A phenylalanine on a surface loop marks the site considered here, on a type II toxin-antitoxin system VapC family toxin from Methylococcaceae. Around it lie strand residues and helices that mix aromatic with charged side chains. The binder is a 123-residue nanobody, and both chains are numbered sequentially, without an antibody numbering scheme. All structures and binding outcomes described here are computed, not measured.

Target sequence: MKHYLLDTNILIYYFNGNMECAVKDKVSKLIRESFQISIISKMEFLGFPFNLQERQKAEQFVECATIRSLSDEIVQHVIDIRKGKSIKLPDAIIAATAVQYSAILVTRNTKDFKALALETYNPFDGD

Starting nanobody: EVQLLESGGGEVQPGGSLRLSCAASGFTISDNLMSWYRQAPGKQREWVSTIYTRGNTFYAESVKGRFTISRDNAKNTLYLQMSSLRAEDTAVYYCATLILDDSGNGVDPKRYWGQGTLVTVKP

Predicted structure:
């Protein structure tokens, strides 16, 4: 059974409506099938300067997600990933989380993850 | 109108079992993620389990191996089978869903909650 982990930017684009309808429909389907995010994505998303009403909706939205916290296993994956790659720490944590849970990483930026043993999916690639 | 009605709570001895039910109306449970949450007295509400539309299930670490989430799509009903119950499982249990409405310029996610059913694990 396929599992999906959404990166932070997918979450932001989806919530704010910065997606065409076809892309939004793809992401909505993924959320209904597997709404997982890294604890880092929760931090980044809820750290956005929402107004009060938007913040309440954003918090309720993230509450629906399965939040994948750091663990010793994920920390080891992050260390291993960064030994051979010039990758920013938040992205490394997201990738390591996807690896630990055998999840397909949903991201617009598949190139940054290409050399990792990690399946990616870009919902913006339609054509 | 979206409604979620929990039932099946009660008193049980440690090590006992209960099955909670959540009858849903106003939407189709097989088309939406469905979750259980719980709230012990004086504590924040905590996530317990989720079943996604494809039937994949996820559990909080504190209940993994003891609780099983399931659904009966024909009855539009969500279940939580609880076994090996412990005192710390005492809480009001809530059924919840997320409905993803299109608001034109973005997603308007709407959370719906049931009224809750009390589970008490006696010493």
């Amino acid at each position: 059974m396929k599992h999906y982990l959404l990166d932070t930017n997918i979450l932001i684009y989806y919530f704010n409506g910065n997606m065409e309808c076809a892309v939004k429909d793809k992401v909505s389907k993924l959320i209904r099938e597997s709404f997982q995010i890294s604890i880092i994505s929760k931090m980044e998303f809820l750290g956005f300067p929402f107004n009060l009403q938007e913040r309440q909706k954003a918090e309720q939205f993230v509450e629906c997600a399965t939040i994948r916290s750091l663990s010793d296993e994920i920390v080891q994956h992050v260390i291993d990933i960064r030994k051979g790659k010039s990758i920013k720490l938040p992205d490394a944590i997201i990738a390591a989380t996807a690896v630990q849970y055998s999840a397909i990483l949903v991201t617009r930026n598949t190139k940054d993850f290409k050399a990792l043993a990690l399946e990616t999916y870009n919902p913006f690639d339609g054509d | 109108e979206v409604q979620l009605l929990e039932s099946g709570g009660g008193e049980v001895q440690p090590g006992g079992s209960l099955r909670l039910s959540c009858a849903a109306s106003g939407f189709t449970i097989s088309d939406n993620l469905m979750s259980w949450y719980r709230q012990a007295p004086g504590k924040q509400r905590e996530w317990v389990s989720t079943i996604y539309t494809r039937g994949n299930t996820f559990y909080a670490e504190s209940v993994k191996g003891r609780f099983t989430i399931s659904r009966d799509n024909a009855k539009n009903t969500l279940y939580l089978q609880m076994s090996s119950l412990r005192a710390e499982d005492t809480a009001v249990y809530y059924c919840a869903t997320l409905i993803l409405d299109d608001s034109g310029n973005g997603v308007d996610p709407k959370r719906y909650w049931g009224q809750g059913t009390l589970v008490t694990v006696k010493p």

That phenylalanine, the toxin's Phe35, meets Leu33 of the nanobody's CDR1. CDR2 lies along the same loop, CDR3 covers the neighbouring helices, and the framework's Tyr37 reaches the toxin's Glu63. Each design makes one change to the template, meaning the best nanobody so far, and is compared with it.

The first design, p.Leu100Tyr, has a predicted grip on the target far looser than the template's. In CDR3, Leu100 rests against Ser28, Ile31 and Arg32 on a toxin helix, whereas the tyrosine variant has no reliable bound arrangement. A long, rigid ring probably fits poorly where a branched aliphatic side chain sits comfortably, and leucine stays.

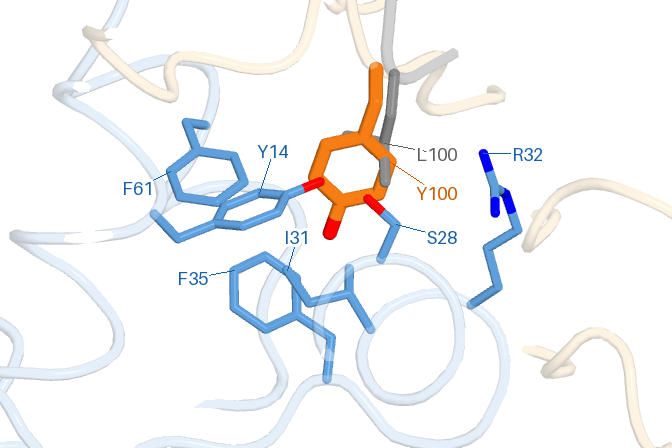
The p.Leu100Tyr variant is laid onto the template's pose, with the old side chain in gray, the new one in orange, and toxin residues including Ser28, Ile31 and Arg32 in blue. The close-ups each come from a single predicted structure, whose polar contacts are dashed; the discussion ignores those that don't recur across predictions.

According to the model, p.Thr53Val probably lowers affinity. Thr53 of CDR2 lies against the toxin's Arg32 and hydrogen-bonds to its backbone through both main chain and side chain. With valine, the placement of the nanobody becomes uncertain. Valine has nearly the shape of threonine but a methyl in place of the hydroxyl, which suggests that the side-chain hydrogen bond matters.

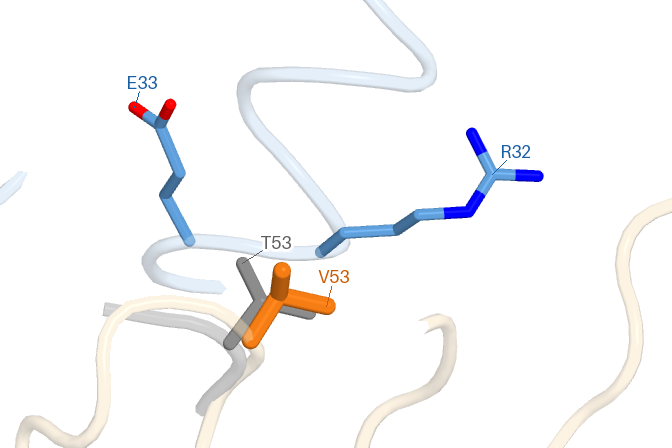
The p.Thr53Val change is shown beside the toxin's Arg32 and Glu33.

If the binder undergoes p.Tyr52Arg, its complex with the target is expected to form far less readily. Tyr52, also in CDR2, lies across toxin residues Arg32 to Phe35 and hydrogen-bonds to Thr66 and the Phe35 backbone. No dependable pose emerges for arginine. Its flexible, charged side chain presumably cannot reproduce a flat ring with a precisely placed hydroxyl.

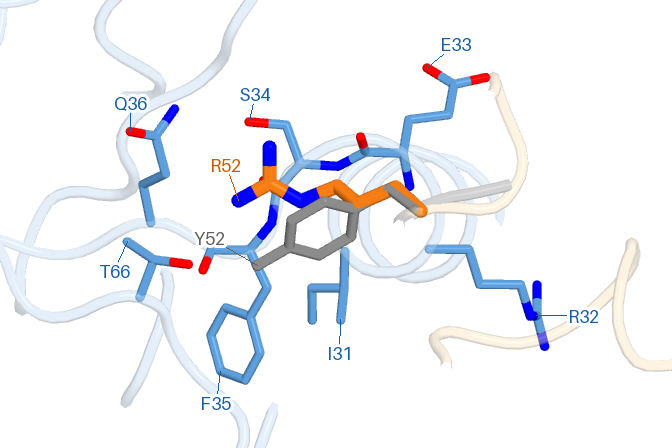
The p.Tyr52Arg variant is overlaid on the template's pose near the toxin's Arg32, Phe35 and Thr66.

The p.Thr53His variant's modelled hold on the toxin is much looser than before. Threonine's close approach to the backbone of the toxin's Arg32 gives way to a poorly defined complex. Histidine can form hydrogen bonds, but its ring is probably too large to make them from the same place, which would also explain why it fares worse than valine.

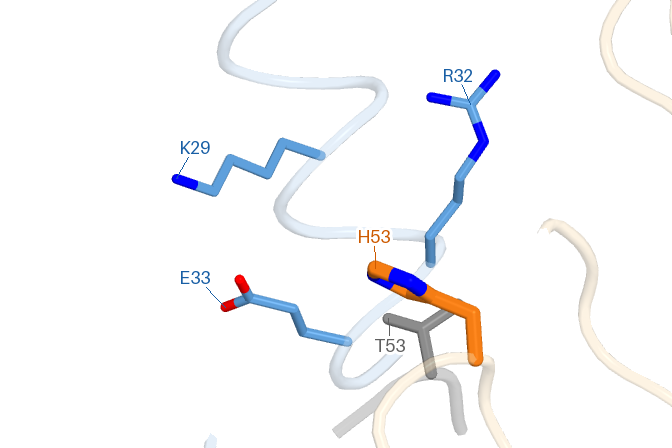
The p.Thr53His change appears with the toxin's Lys29, Arg32 and Glu33.

By the calculation, p.Asn105Ala probably leaves affinity about the same. Asn105 of CDR3 has no persistent contact with the toxin, and alanine only grazes the toxin's Gly17 and Lys24. The backbone of the binder's Gly104 gains a hydrogen bond to that lysine, without evident benefit. The template keeps its asparagine.

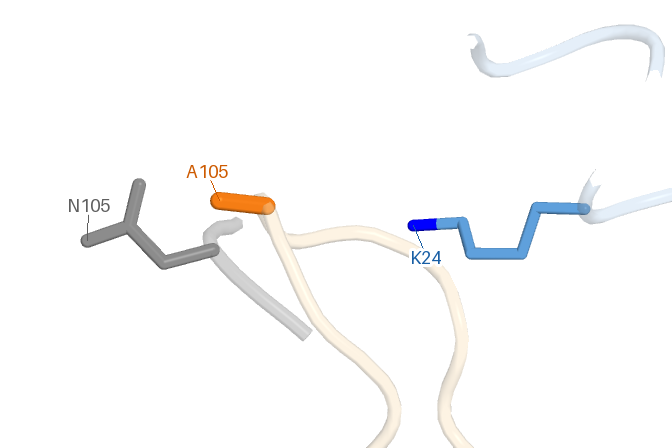
The p.Asn105Ala change is drawn next to the toxin's Lys24.

With p.Tyr52Gln, the complex is predicted to form less readily. The variant cannot be placed with confidence, so nothing shows whether glutamine retains tyrosine's hydrogen bonds to the toxin's Phe35 and Thr66. An amide offers polar groups, but probably lacks the reach and broad packing surface of the phenol.

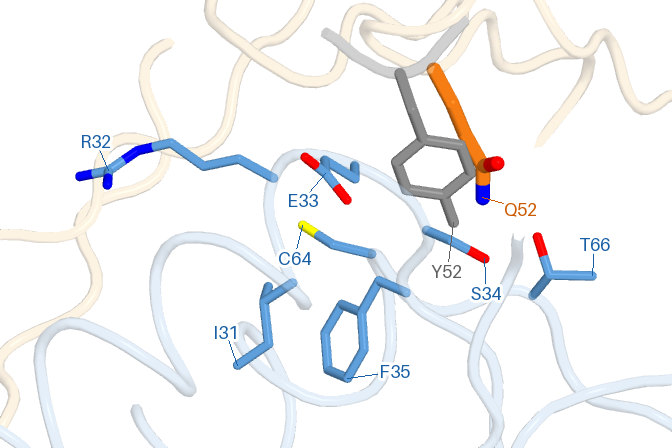
The p.Tyr52Gln change is shown among toxin residues including Glu33, Ser34, Phe35 and Thr66.

The computed grip of the p.Leu98Asp variant is far weaker than the template's. Leu98 of CDR3 sits against the toxin's Phe61 and Cys64, a nonpolar patch on a helix, and the aspartate design yields no trustworthy pose. The likely cost is twofold: hydrophobic packing is lost, and a carboxylate would have to shed water to occupy the same place.

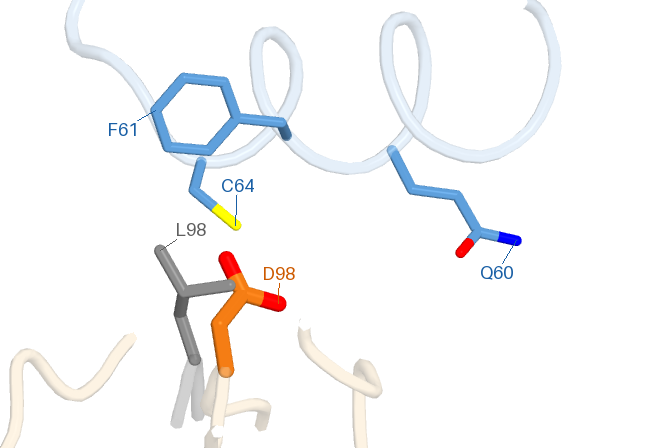
The p.Leu98Asp variant is superimposed on the template's pose beside the toxin's Gln60, Phe61 and Cys64.

The model indicates that p.Leu100His probably lowers affinity sharply. Leucine's fit against the toxin's Ser28, Ile31 and Arg32 has no well-defined counterpart in the variant. Together with the tyrosine result, this suggests that the helix surface suits an aliphatic side chain better than a flat ring bearing polar atoms.

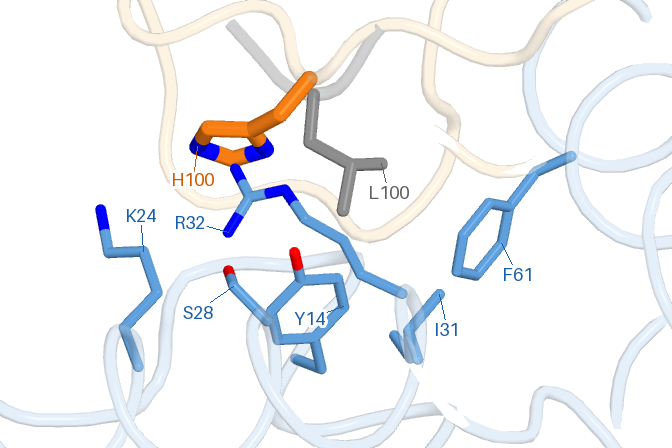
The p.Leu100His variant is laid onto the template's pose near the toxin's Ser28, Ile31 and Arg32.

If the binder takes p.Pro109Phe, its complex is expected to form far more readily. Pro109 of CDR3 contacts the toxin's Phe15 and Phe61, while phenylalanine lies against Lys57, Gln60 and Phe61. The larger ring plausibly buries more of this helix, meeting an aromatic partner and the hydrocarbon stems of polar residues. The predicted gain comes even though the binder's Phe58 parts from the toxin's Arg68, and the binder's Arg111 from the toxin's Gln60. This design becomes the template.

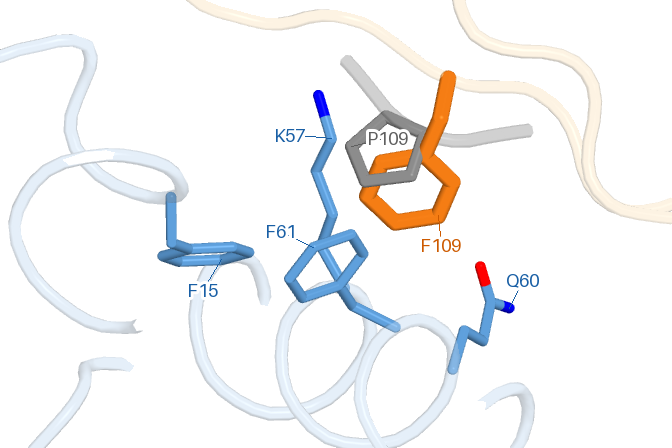
The p.Pro109Phe change is shown with the toxin's Phe15, Lys57, Gln60 and Phe61.

The p.Leu98His variant is predicted to hold the target far more loosely than this new template. Histidine keeps leucine's contact with the toxin's Cys64 but loses Phe61. The disturbance spreads, as the binder's Tyr37 loses its hydrogen bond to the toxin's Glu63 backbone, and binder residues Phe58 and Leu100 separate from the toxin's Thr66 and Ile31, respectively. New contacts from the binder's Val107, Phe109 and Arg111, to the toxin's Phe61, Cys64 and Glu63 in turn, do not compensate. As with aspartate, a polar side chain seems ill suited to this patch.

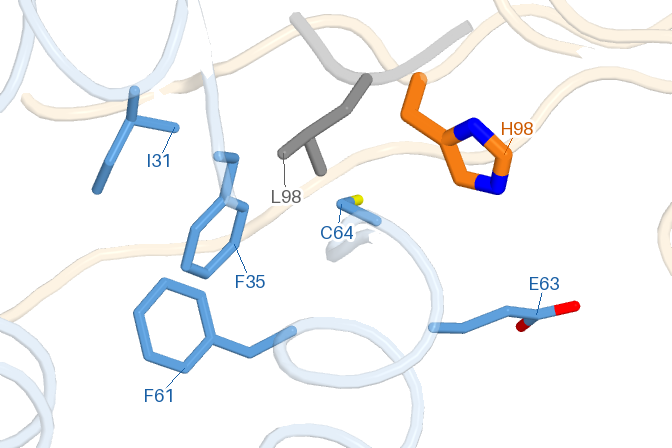
The p.Leu98His change appears among toxin residues including Phe35, Phe61 and Cys64.

In the model, p.Tyr52Trp probably reduces affinity greatly. Where tyrosine links the toxin's Phe35 backbone and Thr66, tryptophan gives no settled binding geometry. Aromatic character alone therefore appears insufficient, perhaps because the indole is wider and has no hydroxyl at its tip.

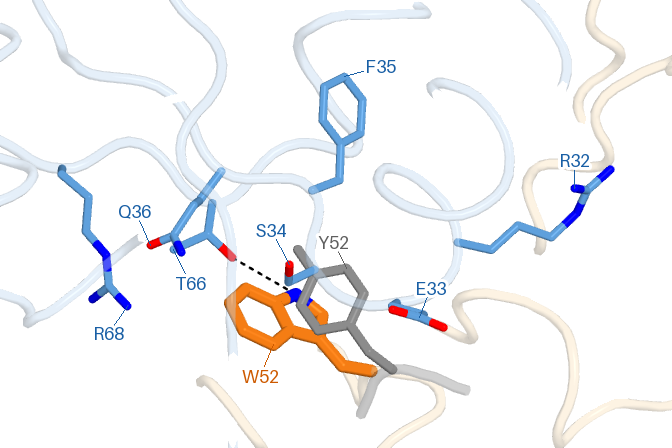
The p.Tyr52Trp change is drawn near the toxin's Glu33, Phe35, Gln36 and Thr66.

After p.Tyr52Ile, the complex is likewise computed to form far less readily. Tyrosine's contacts along toxin residues Arg32 to Phe35 are replaced by an uncertain pose. Isoleucine is hydrophobic, but short and unable to hydrogen-bond through its side chain. The substitutions at this position together imply a need for both the shape and the hydroxyl of tyrosine, which is retained.

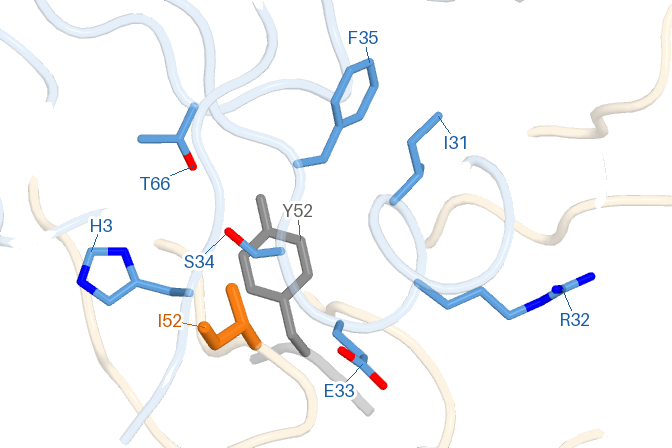
The p.Tyr52Ile change is shown with toxin residues including Arg32, Ser34, Phe35 and Thr66.

The p.Arg54Gly variant's predicted grip is tighter than before. In the current template, Arg54 of CDR2 leans on the toxin's Met1 and Glu33, whereas glycine merely brushes Met1. The binder's Asn56, however, gains a hydrogen bond to the backbone of the toxin's Lys2. Removing a bulky side chain, or allowing backbone angles that glycine adopts easily, may let the loop settle better. The change is carried into the template.

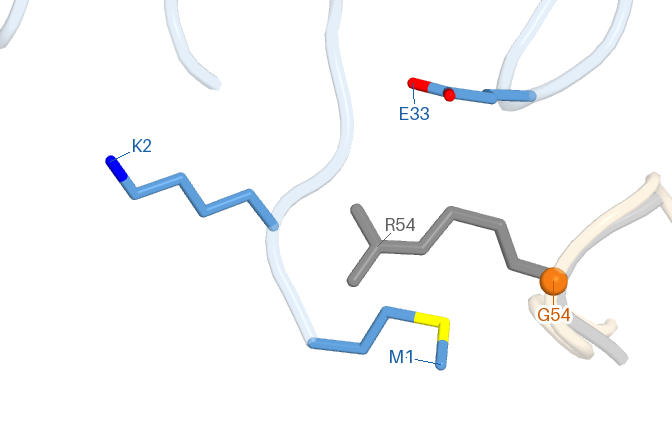
The p.Arg54Gly change appears beside the toxin's Met1, Lys2 and Glu33.

The calculation suggests that p.Phe109Ser causes a large fall in affinity. Phenylalanine covers the toxin's Lys57, Gln60 and Phe61, but serine scarcely reaches Gln60 and Phe61. The toxin's Glu63 also exchanges a salt bridge with the binder's framework Arg45 for one with the binder's Arg111. The result supports the inference that position 109 benefits from a large nonpolar surface, and phenylalanine stays.

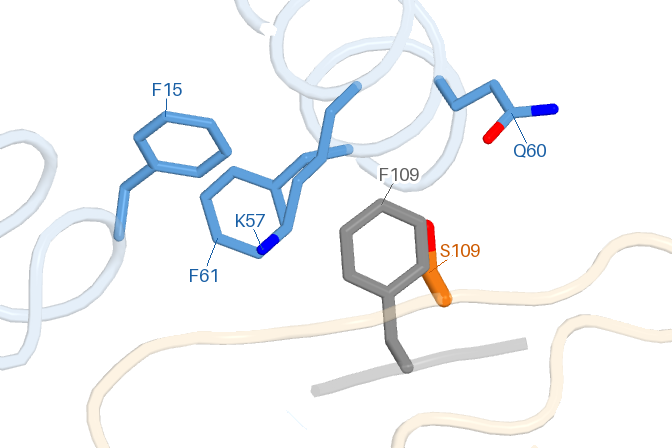
The p.Phe109Ser change is drawn with the toxin's Phe15, Lys57, Gln60 and Phe61.

If the binder undergoes p.Val107Pro, its complex is expected to form about as readily. Val107 of CDR3 lies against the toxin's Tyr14 and Phe15, and proline keeps these neighbours while adding Gly17. Either small nonpolar residue seems adequate here, and the template retains valine.

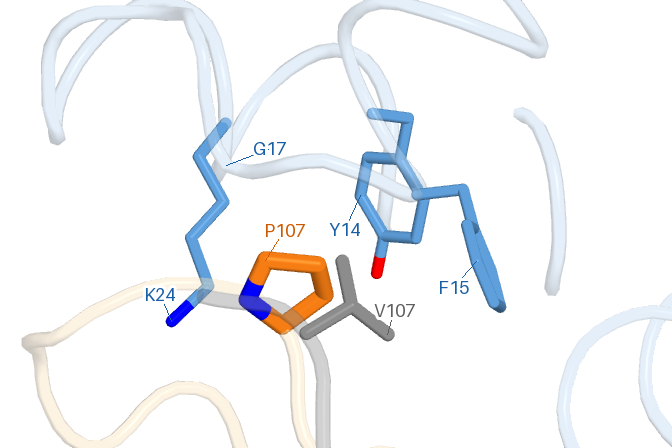
The p.Val107Pro change is shown near the toxin's Tyr14, Phe15, Gly17 and Lys24.

The p.Arg111Val variant's modelled grip is tighter than the template's. At this CDR3 position, both arginine and valine contact the toxin's Cys64. Nearby, the binder's Phe109 gains the toxin's Phe15 and gives up Gln60. The direct contacts do not explain the gain, although a compact, uncharged neighbour may let that ring shift toward more aromatic surroundings. The change is kept.

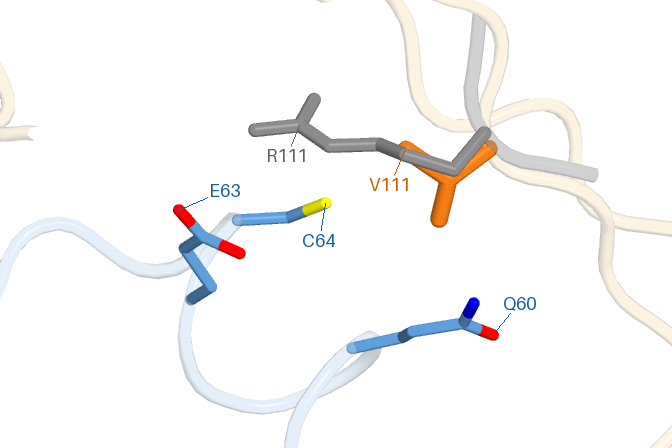
The p.Arg111Val change appears with the toxin's Gln60, Glu63 and Cys64.

The best design overall thus combines p.Arg54Gly, p.Pro109Phe and p.Arg111Val. It is predicted to bind far better than the starting nanobody, and its interface is modelled with confidence.

Final nanobody: EVQLLESGGGEVQPGGSLRLSCAASGFTISDNLMSWYRQAPGKQREWVSTIYTGGNTFYAESVKGRFTISRDNAKNTLYLQMSSLRAEDTAVYYCATLILDDSGNGVDFKVYWGQGTLVTVKP

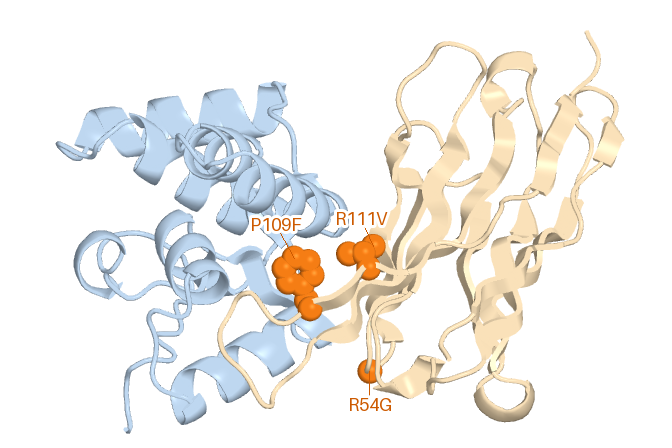
The whole final complex is shown with the toxin in pale blue, the nanobody in pale orange, and p.Arg54Gly, p.Pro109Phe and p.Arg111Val as orange spheres.

The predictions favor a binder that meets the toxin's Arg32 to Phe35 segment with precise hydrogen bonds, many of them to its backbone. In CDR2, this means tyrosine at position 52 and the small, hydroxyl-bearing threonine at 53. Glycine is preferred to arginine at 54, with the binder's Asn56 reaching the toxin's backbone nearby.

Against the helices, the predictions favor nonpolar side chains of suitable size in CDR3. These are leucine at 98 for the toxin's Phe35, Phe61 and Cys64, leucine at 100 for the surface around its Ile31, phenylalanine at 109 for its Phe15, Lys57 and Phe61, and valine at 111 beside its Cys64. Binder positions 105 and 107 tolerate the substitutions tried. The changes to avoid, on this computed evidence, are replacing Tyr52, removing the hydroxyl or adding bulk at 53, introducing polarity at 98, placing polar rings at 100, and reducing 109 to a small polar residue.